Our target is a Trp-rich protein of the TIGR02450 family from an unclassified Psychrosphaera, possibly just one domain of it. The site we are looking at consists mostly of strands and the loops beside them, and our binder is a nanobody.

Here is the target: MTSNTTIPNKTASIETLSNVNGVGHCQYNAPKNQVSPKALLNSKWTKVHVTNKEKHFLVTSVTFDEWQNVVECKIEAVISNNEYLLDWRELKQADKWRLGWN

And here is the starting nanobody: QVQLQESGGGLVQAGGSLRLSCAASGNISSISRMGWYRQAPGKERELVASITSFGSTNYADSVKGRFTISRDNAKNTVYLQMNSLKPEDTAVYYCAALRLYTYTAKGTVIETYSYWGQGTQVTVSS

A model of the two together, with the target as the first chain:
């Protein structure tokens, strides 16, 4: 058990159509982005809930093992050039990330 | 330089269990994936299981559902829990820090070499 060393991605689910009217409901369908390991490098992403004034990101490094599984993914904030390690599967979560710079 | 030290091998009856441990030491900050390979006499070394620092796992088809890999990042130690052992699991089991290929947006490809332990014998009797 290790502390979370990944990028602190605090996301308000503004794009997921989650419960916004106070009707407590158990049937949430979280949207997913279509992303694959082969398409990761150089992909452009927008953070849904902006933190540190960092909205737009570029995947600048992807590391594969011998079976072509992604074992490390680095993203870089475009404005600040800060780099973060990210579990690439978090990019599938459309309530946290949007494909492209928008 | 990375050193890997395996432990936990031995003799066990079919259907039994063993837990292998692999402690990593040295310049370990660059290791992002560790795993277990095995080699039976007269066969090529094959992957058994691997795990990333994020906890993502990969298993050979022949061990899925029976073996579990886990990692304690604070101790830089990887474990292989082997259940429902079969005679065909008999092999020398090697801990490895796996060979990695890094592709950068600048077009660089970096190959990081694998490190290997000395191996630990697992023998499953009928």
């Amino acid at each position: 058990m290790t502390s979370n060393t990944t990028i602190p991605n605090k996301t308000a689910s503004i794009e997921t159509l989650s419960n916004v009217n106070g009707v407590g409901h158990c049937q949430y369908n979280a949207p997913k982005n279509q992303v694959s390991p082969k398409a990761l490098l150089n992909s452009k992403w927008t953070k849904v809930h902006v933190t540190n004034k960092e909205k737009h990101f570029l995947v600048t490094s992807v590391t594969f093992d011998e079976w072509q599984n992604v074992v490390e993914c680095k993203i870089e904030a475009v404005i600040s050039n800060n780099e973060y390690l990210l579990d690439w599967r978090e990019l599938k979560q459309a309530d946290k990330w949007r494909l492209g710079w928008n | 330089q990375v050193q890997l030290q395996e432990s936990g091998g031995g003799l066990v009856q079919a259907g039994g269990s063993l837990r292998l441990s692999c402690a990593a030491s040295g310049n370990i900050s660059s290791i992002s994936r560790m795993g277990w390979y095995r080699q039976a006499p007269g066969k090529e070394r094959e992957l058994v299981a691997s795990i990333t620092s994020f906890g993502s796992t990969n298993y050979a088809d022949s061990v899925k559902g029976r073996f579990t890999i886990s990692r304690d990042n604070a101790k830089n130690t990887v474990y292989l829990q082997m259940n429902s052992l079969k005679p065909e699991d008999t092999a020398v089991y090697y801990c490895a820090a796996l060979r990695l290929y890094t592709y950068t947006a600048k077009g660089t490809v970096i190959e990081t070499y694998s490190y290997w332990g000395q191996g630990t014998q697992v023998t499953v009797s009928s």

Every structure here, and every gain, loss or tie, is a computational estimate rather than a measurement. Numbering runs sequentially along each chain, with no antibody scheme.

At the start, the binder's CDR3 lies along a target strand. Its Y101, Y103 and A105 pair backbone to backbone with target F64, V62 and T60, and its T102 hydrogen-bonds to target T63. At the adjoining loop, binder R33 forms a salt bridge with target D65, while binder Y37, L47 and L98 gather around target W67. Each variant edits the running best, initially this nanobody, and is compared with it.

We begin with Y103H, in CDR3, where tyrosine pairs with the backbone of target V62 and rests against F64. The variant gives rough parity in predicted affinity, so we keep tyrosine. Histidine preserves both contacts, suggesting that another flat ring can do the same job.

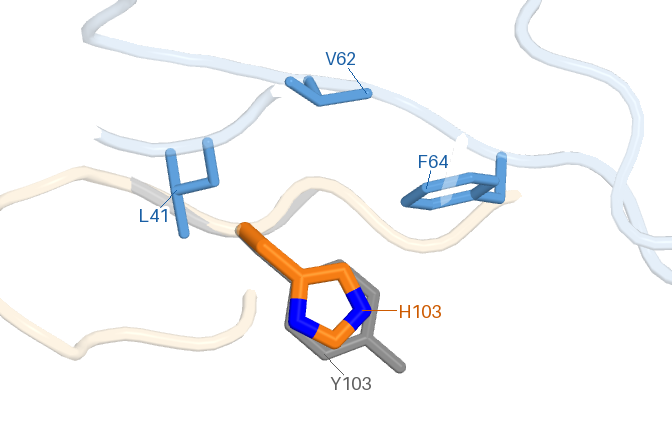
Y103H beside target L41, V62 and F64, with the old side chain gray, the new one orange and target residues blue. These views use one predicted model apiece and draw its polar contacts as dashes; only those that persist from model to model count as bonds in the text.

S56A changes a CDR2 serine that has no stable contact with the target. It leaves predicted binding essentially unchanged, and we set it aside. Alanine makes no steady contact either. The pose shifts, losing binder R33's salt bridge and binder L98's contact with target W67, apparently at little net cost.

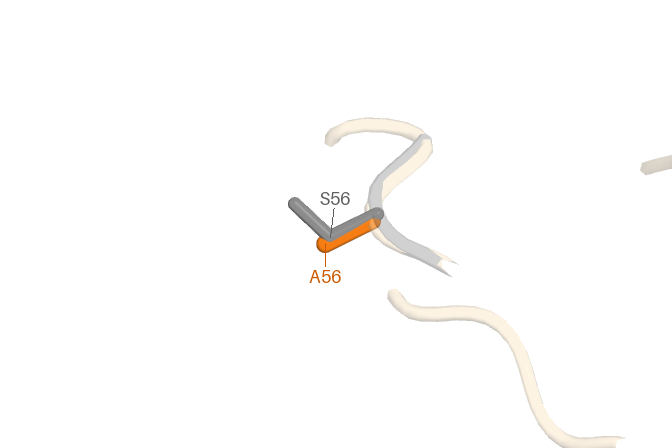
S56A, with the old binder laid onto the new pose and no target residue close enough to draw.

Next is T102P, at the CDR3 threonine that hydrogen-bonds to target T63. Predicted binding is far lower, and threonine stays. No reliable pose emerges, so we can only infer why: proline has no hydroxyl, and its ring may distort the stretch that pairs with the target.

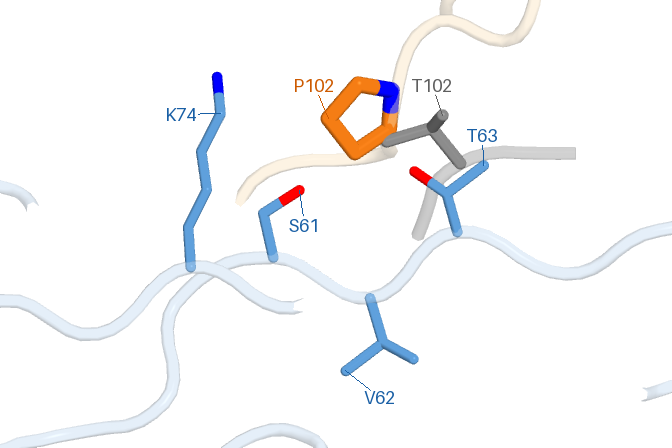
T102P laid onto the earlier pose, with target S61, V62, T63 and K74.

S114D replaces a CDR3 serine that just grazes target E66. The result is a loss of predicted affinity, so serine remains. Aspartate finds no lasting partner, and binder L98 and R99 lose their packing against target W67 and E66. Repulsion between aspartate and that glutamate is a plausible cause.

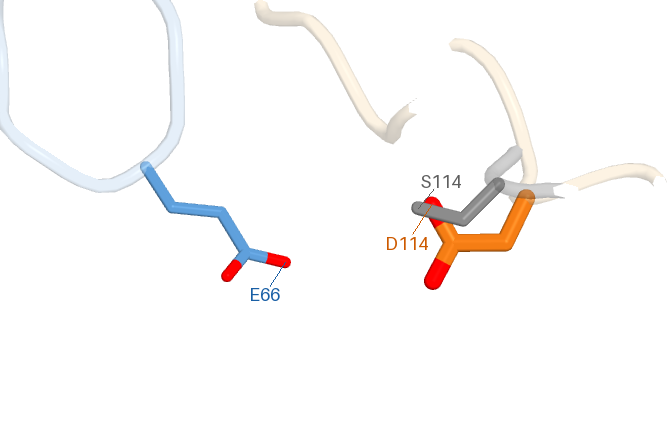
S114D with target E66.

Now take Y101N. This CDR3 tyrosine pairs with the backbone of target F64 and leans on E66. The edit weakens modelled binding, and we drop it. Asparagine keeps the backbone bond but not the packing, while binder R33 loses its salt bridge and binder L98 leaves target W67. A small polar side chain may support this region poorly.

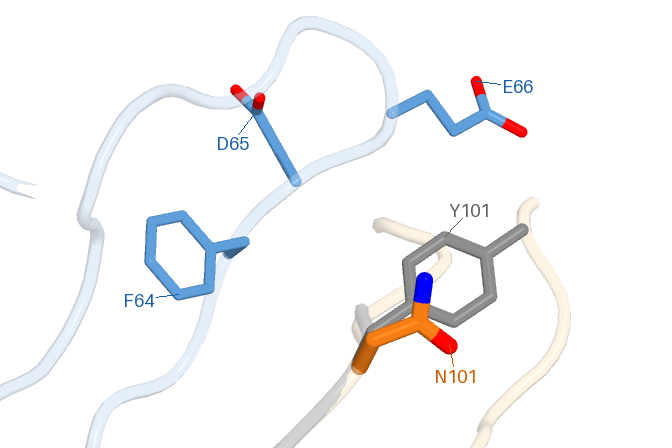
Y101N with target F64, D65 and E66.

T112G removes a CDR3 side chain with no persistent target contact. Predicted binding holds about steady, and the running best stands. Glycine also stays clear of the target. The pose moves and binder R33's salt bridge disappears, again suggesting that the bridge is dispensable.

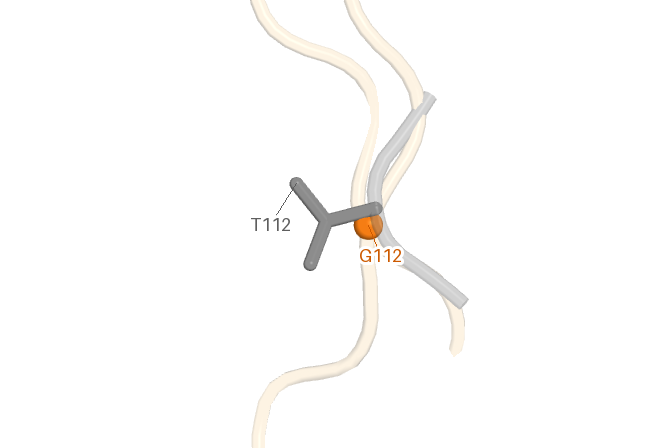
T112G, with no target residue near enough to show.

In CDR1, S32M lengthens a serine that only brushes target V71. We get approximate parity in computed affinity and retain serine. Methionine settles on nothing in the target, so its extra hydrophobic surface seems to go unused.

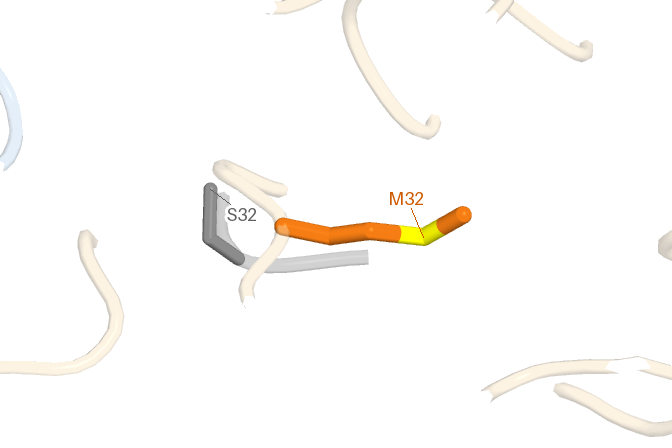
S32M, with the old binder laid onto the new pose and no target residue within drawing range.

A105P takes us to the CDR3 alanine that both packs against target T60 and pairs with its backbone. The edit greatly weakens predicted binding and is discarded. There is no trustworthy pose to inspect, but proline lacks the amide hydrogen and restricts the backbone, either of which could disrupt strand pairing.

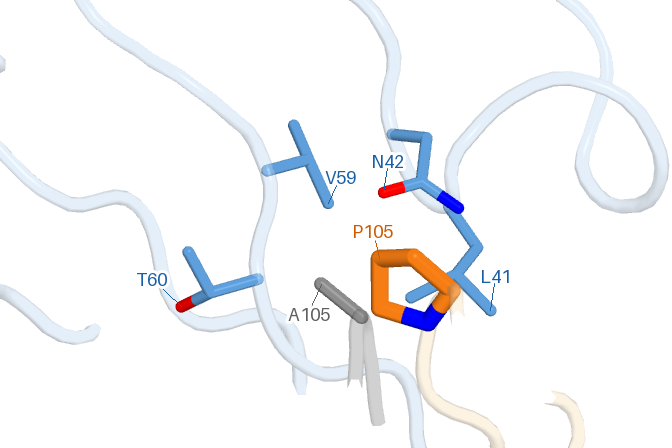
A105P laid onto the earlier pose, with target L41, N42, V59 and T60.

With T102I, we return to the binder's hydrogen bond to target T63. Expected binding is lower, so we keep threonine. The variant cannot be placed with confidence. Isoleucine branches as threonine does, but is larger and has no hydroxyl, so branching alone appears insufficient.

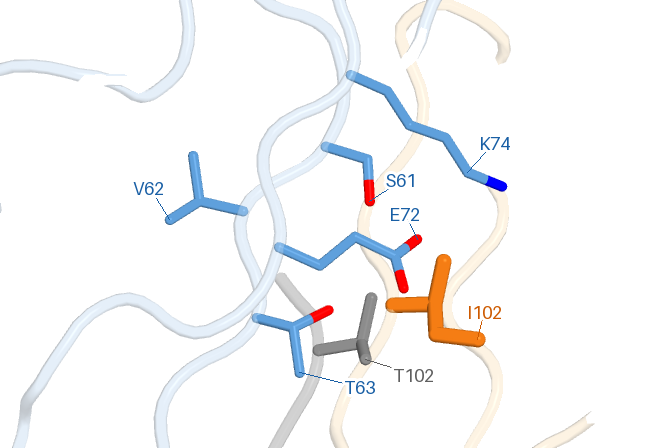
T102I laid onto the earlier pose, with target S61, V62, T63, E72 and K74.

Y103M puts a flexible chain where the binder's ring meets target F64. This brings a loss in predicted affinity, and tyrosine stays. The pose is uncertain, but since histidine is tolerated here, a flat aromatic shape may matter more than hydrophobicity.

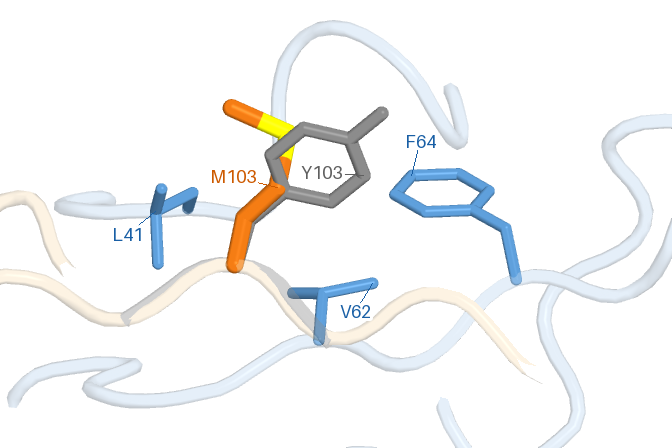
Y103M with target L41, V62 and F64.

T102W offers a broad aromatic surface in place of the threonine bonded to target T63. It sharply weakens computed binding, and we leave it behind. Again there is no dependable pose. Together with proline and isoleucine, tryptophan suggests that this position needs a compact, hydrogen-bonding side chain.

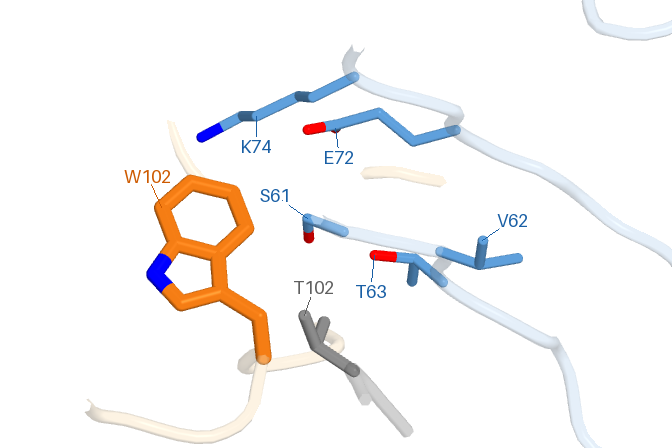
T102W laid onto the earlier pose, with target S61, V62, T63, E72 and K74.

Y101L revisits the tyrosine that pairs with target F64 and lies against E66. Predicted binding is higher, and this becomes the running best. Leucine keeps the backbone bond and gives up the packing. In a shifted pose, target E66 gains hydrogen bonds involving backbone atoms with binder R33 and R99, plus packing from binder L98. Binder R33 loses its salt bridge, and binder L100 leaves target T63. Asparagine also gives up tyrosine's packing yet fares worse, so leucine's nonpolar bulk may be what supports this rearrangement.

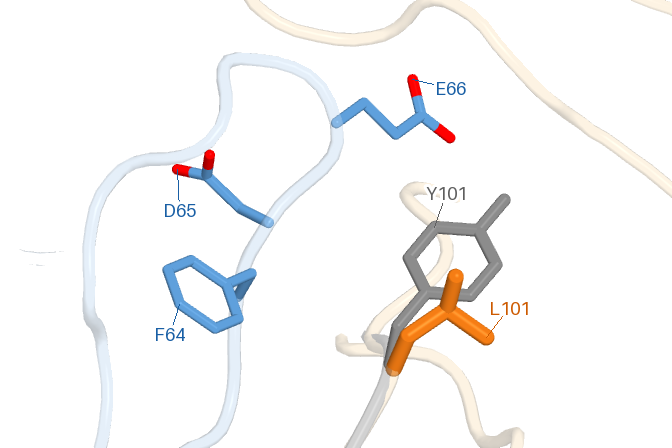
Y101L with target F64, D65 and E66.

Carrying Y101L forward, we try I28V, at a CDR1 residue without a regular target partner. Predicted affinity is near parity, so isoleucine remains. Valine has no partner either, which probably explains why trimming a carbon matters so little.

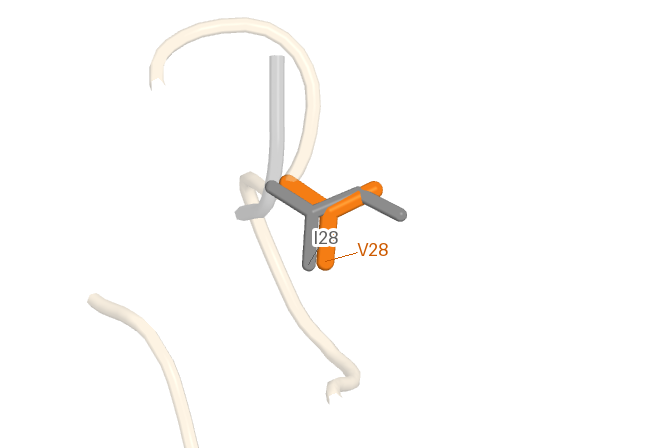
I28V, with no target residue close enough to appear.

S32T adds a methyl group to the CDR1 serine, which now lightly touches target E66. It leaves modelled binding about the same and is not adopted. Threonine does hydrogen-bond to that glutamate, including through backbone. Perhaps the new bonds only repay the cost of displacing water.

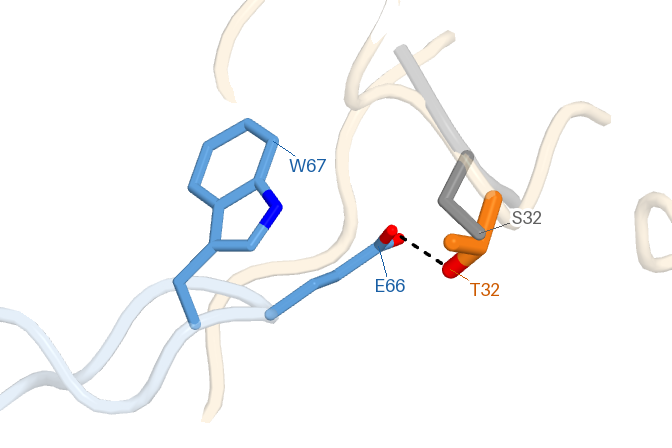
S32T with target E66 and W67.

R99K exchanges one positive residue for another in CDR3, where arginine packs against target E66 and shares a backbone-mediated hydrogen bond with it. Predicted binding is lower, and arginine stays. Lysine keeps both interactions, and the shifted pose even restores binder L100's contact with target T63. The contacts do not explain this loss.

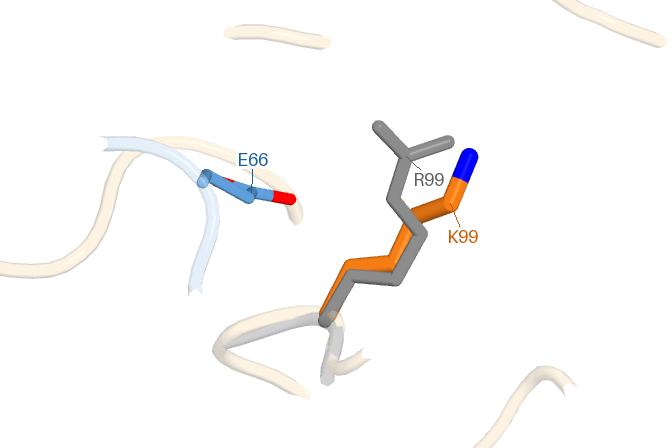
R99K with target E66, the old binder laid onto the new pose.

R33A shortens the CDR1 arginine that now has a backbone-mediated hydrogen bond with target E66. We see a large gain in predicted affinity, making R33A/Y101L the running best. Alanine nestles against target V71 as the pose shifts. Binder S32 gains a hydrogen bond to target E72, and target E66 trades its contacts with binder L98 and R99 for a hydrogen bond with framework Y37 and packing with framework L47. Removing the long, charged side chain probably lets this face of the nanobody fit more closely.

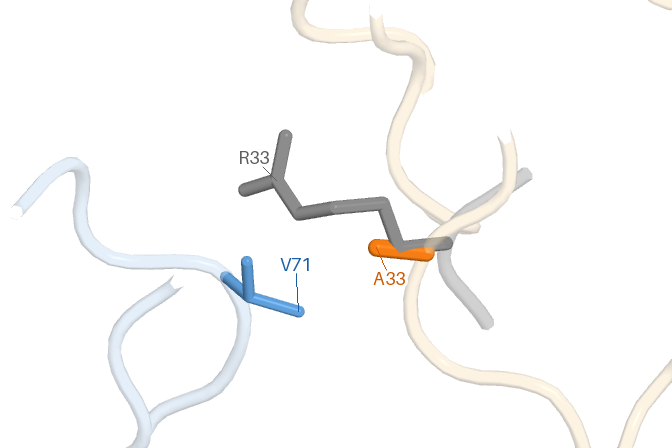
R33A with target V71, the old binder laid onto the new pose.

On that background, T104I changes a CDR3 threonine that skims target L41, T60 and S61. It severely weakens predicted binding, so threonine is retained. No convincing pose remains. Extra bulk or the missing hydroxyl might disturb the paired strand, but such faint contacts cannot tell us.

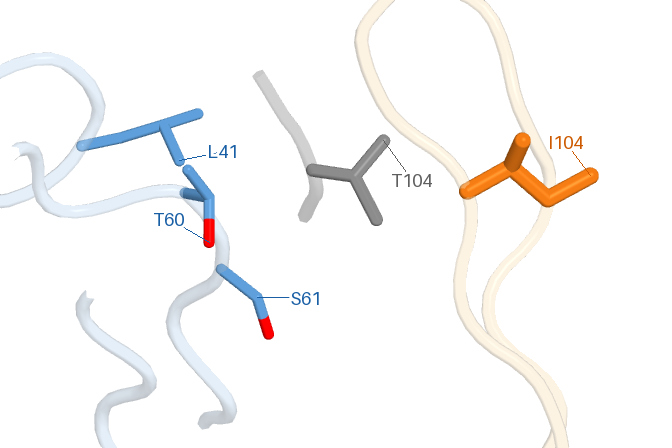
T104I laid onto the earlier pose, with target L41, T60 and S61.

A33I enlarges the CDR1 alanine that sits against target V71. Computed binding is much lower, and we keep alanine. Isoleucine makes no stable target contact. Binder S32 loses its bond to target E72, and binder Y37 and L47 release target E66, although some packing appears elsewhere. With arginine also worse than alanine, the likeliest explanation is that the favorable pose has room for only a small residue.

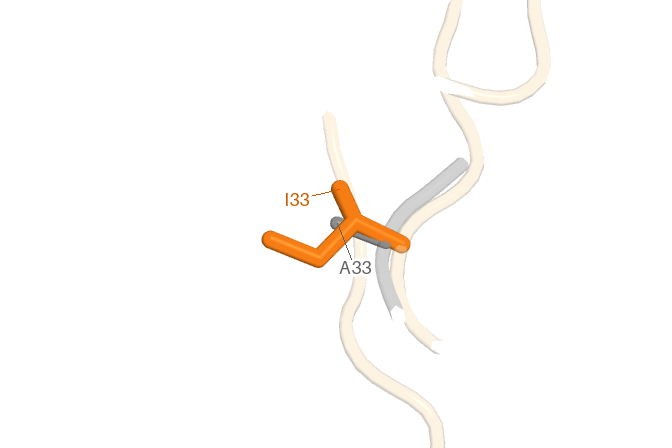
A33I, with the old binder laid onto the new pose and no target residue near enough to draw.

Our best design overall is therefore R33A/Y101L, with a confidently modelled interface and far better predicted binding than the start.

Here is its sequence: QVQLQESGGGLVQAGGSLRLSCAASGNISSISAMGWYRQAPGKERELVASITSFGSTNYADSVKGRFTISRDNAKNTVYLQMNSLKPEDTAVYYCAALRLLTYTAKGTVIETYSYWGQGTQVTVSS

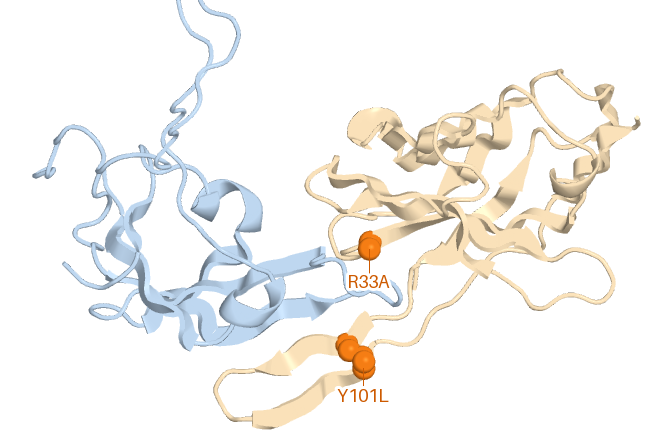
The whole final complex, with the target pale blue, the binder pale orange and side chains that differ from the start as orange spheres.

So what does this target want? The predictions favor a CDR3 strand whose positions 101, 103 and 105 pair with the backbone of target F64, V62 and T60. Along that binder strand, they favor nonpolar leucine at 101, threonine at 102 to hydrogen-bond with target T63, an aromatic ring at 103 against target F64, threonine at 104 and alanine at 105.

They also favor a small residue at binder position 33, which joins binder T52 and L100 around target V71. In the final model, binder S32 bonds to target E72, framework Y37 and L47 hold target E66, and binder L47, N58 and A60 meet target W67. Binder F54 covers target L85 through D87, although these framework and CDR2 contacts remain untested by edits.

The predictions argue against proline in the pairing strand, larger hydrophobic residues at binder positions 102 and 104, bulk at 33, asparagine at 101, methionine at 103, lysine at 99 and aspartate at 114. Above all, they favor keeping the strand pairing intact and leaving room beside target V71, even with the starting salt bridge gone.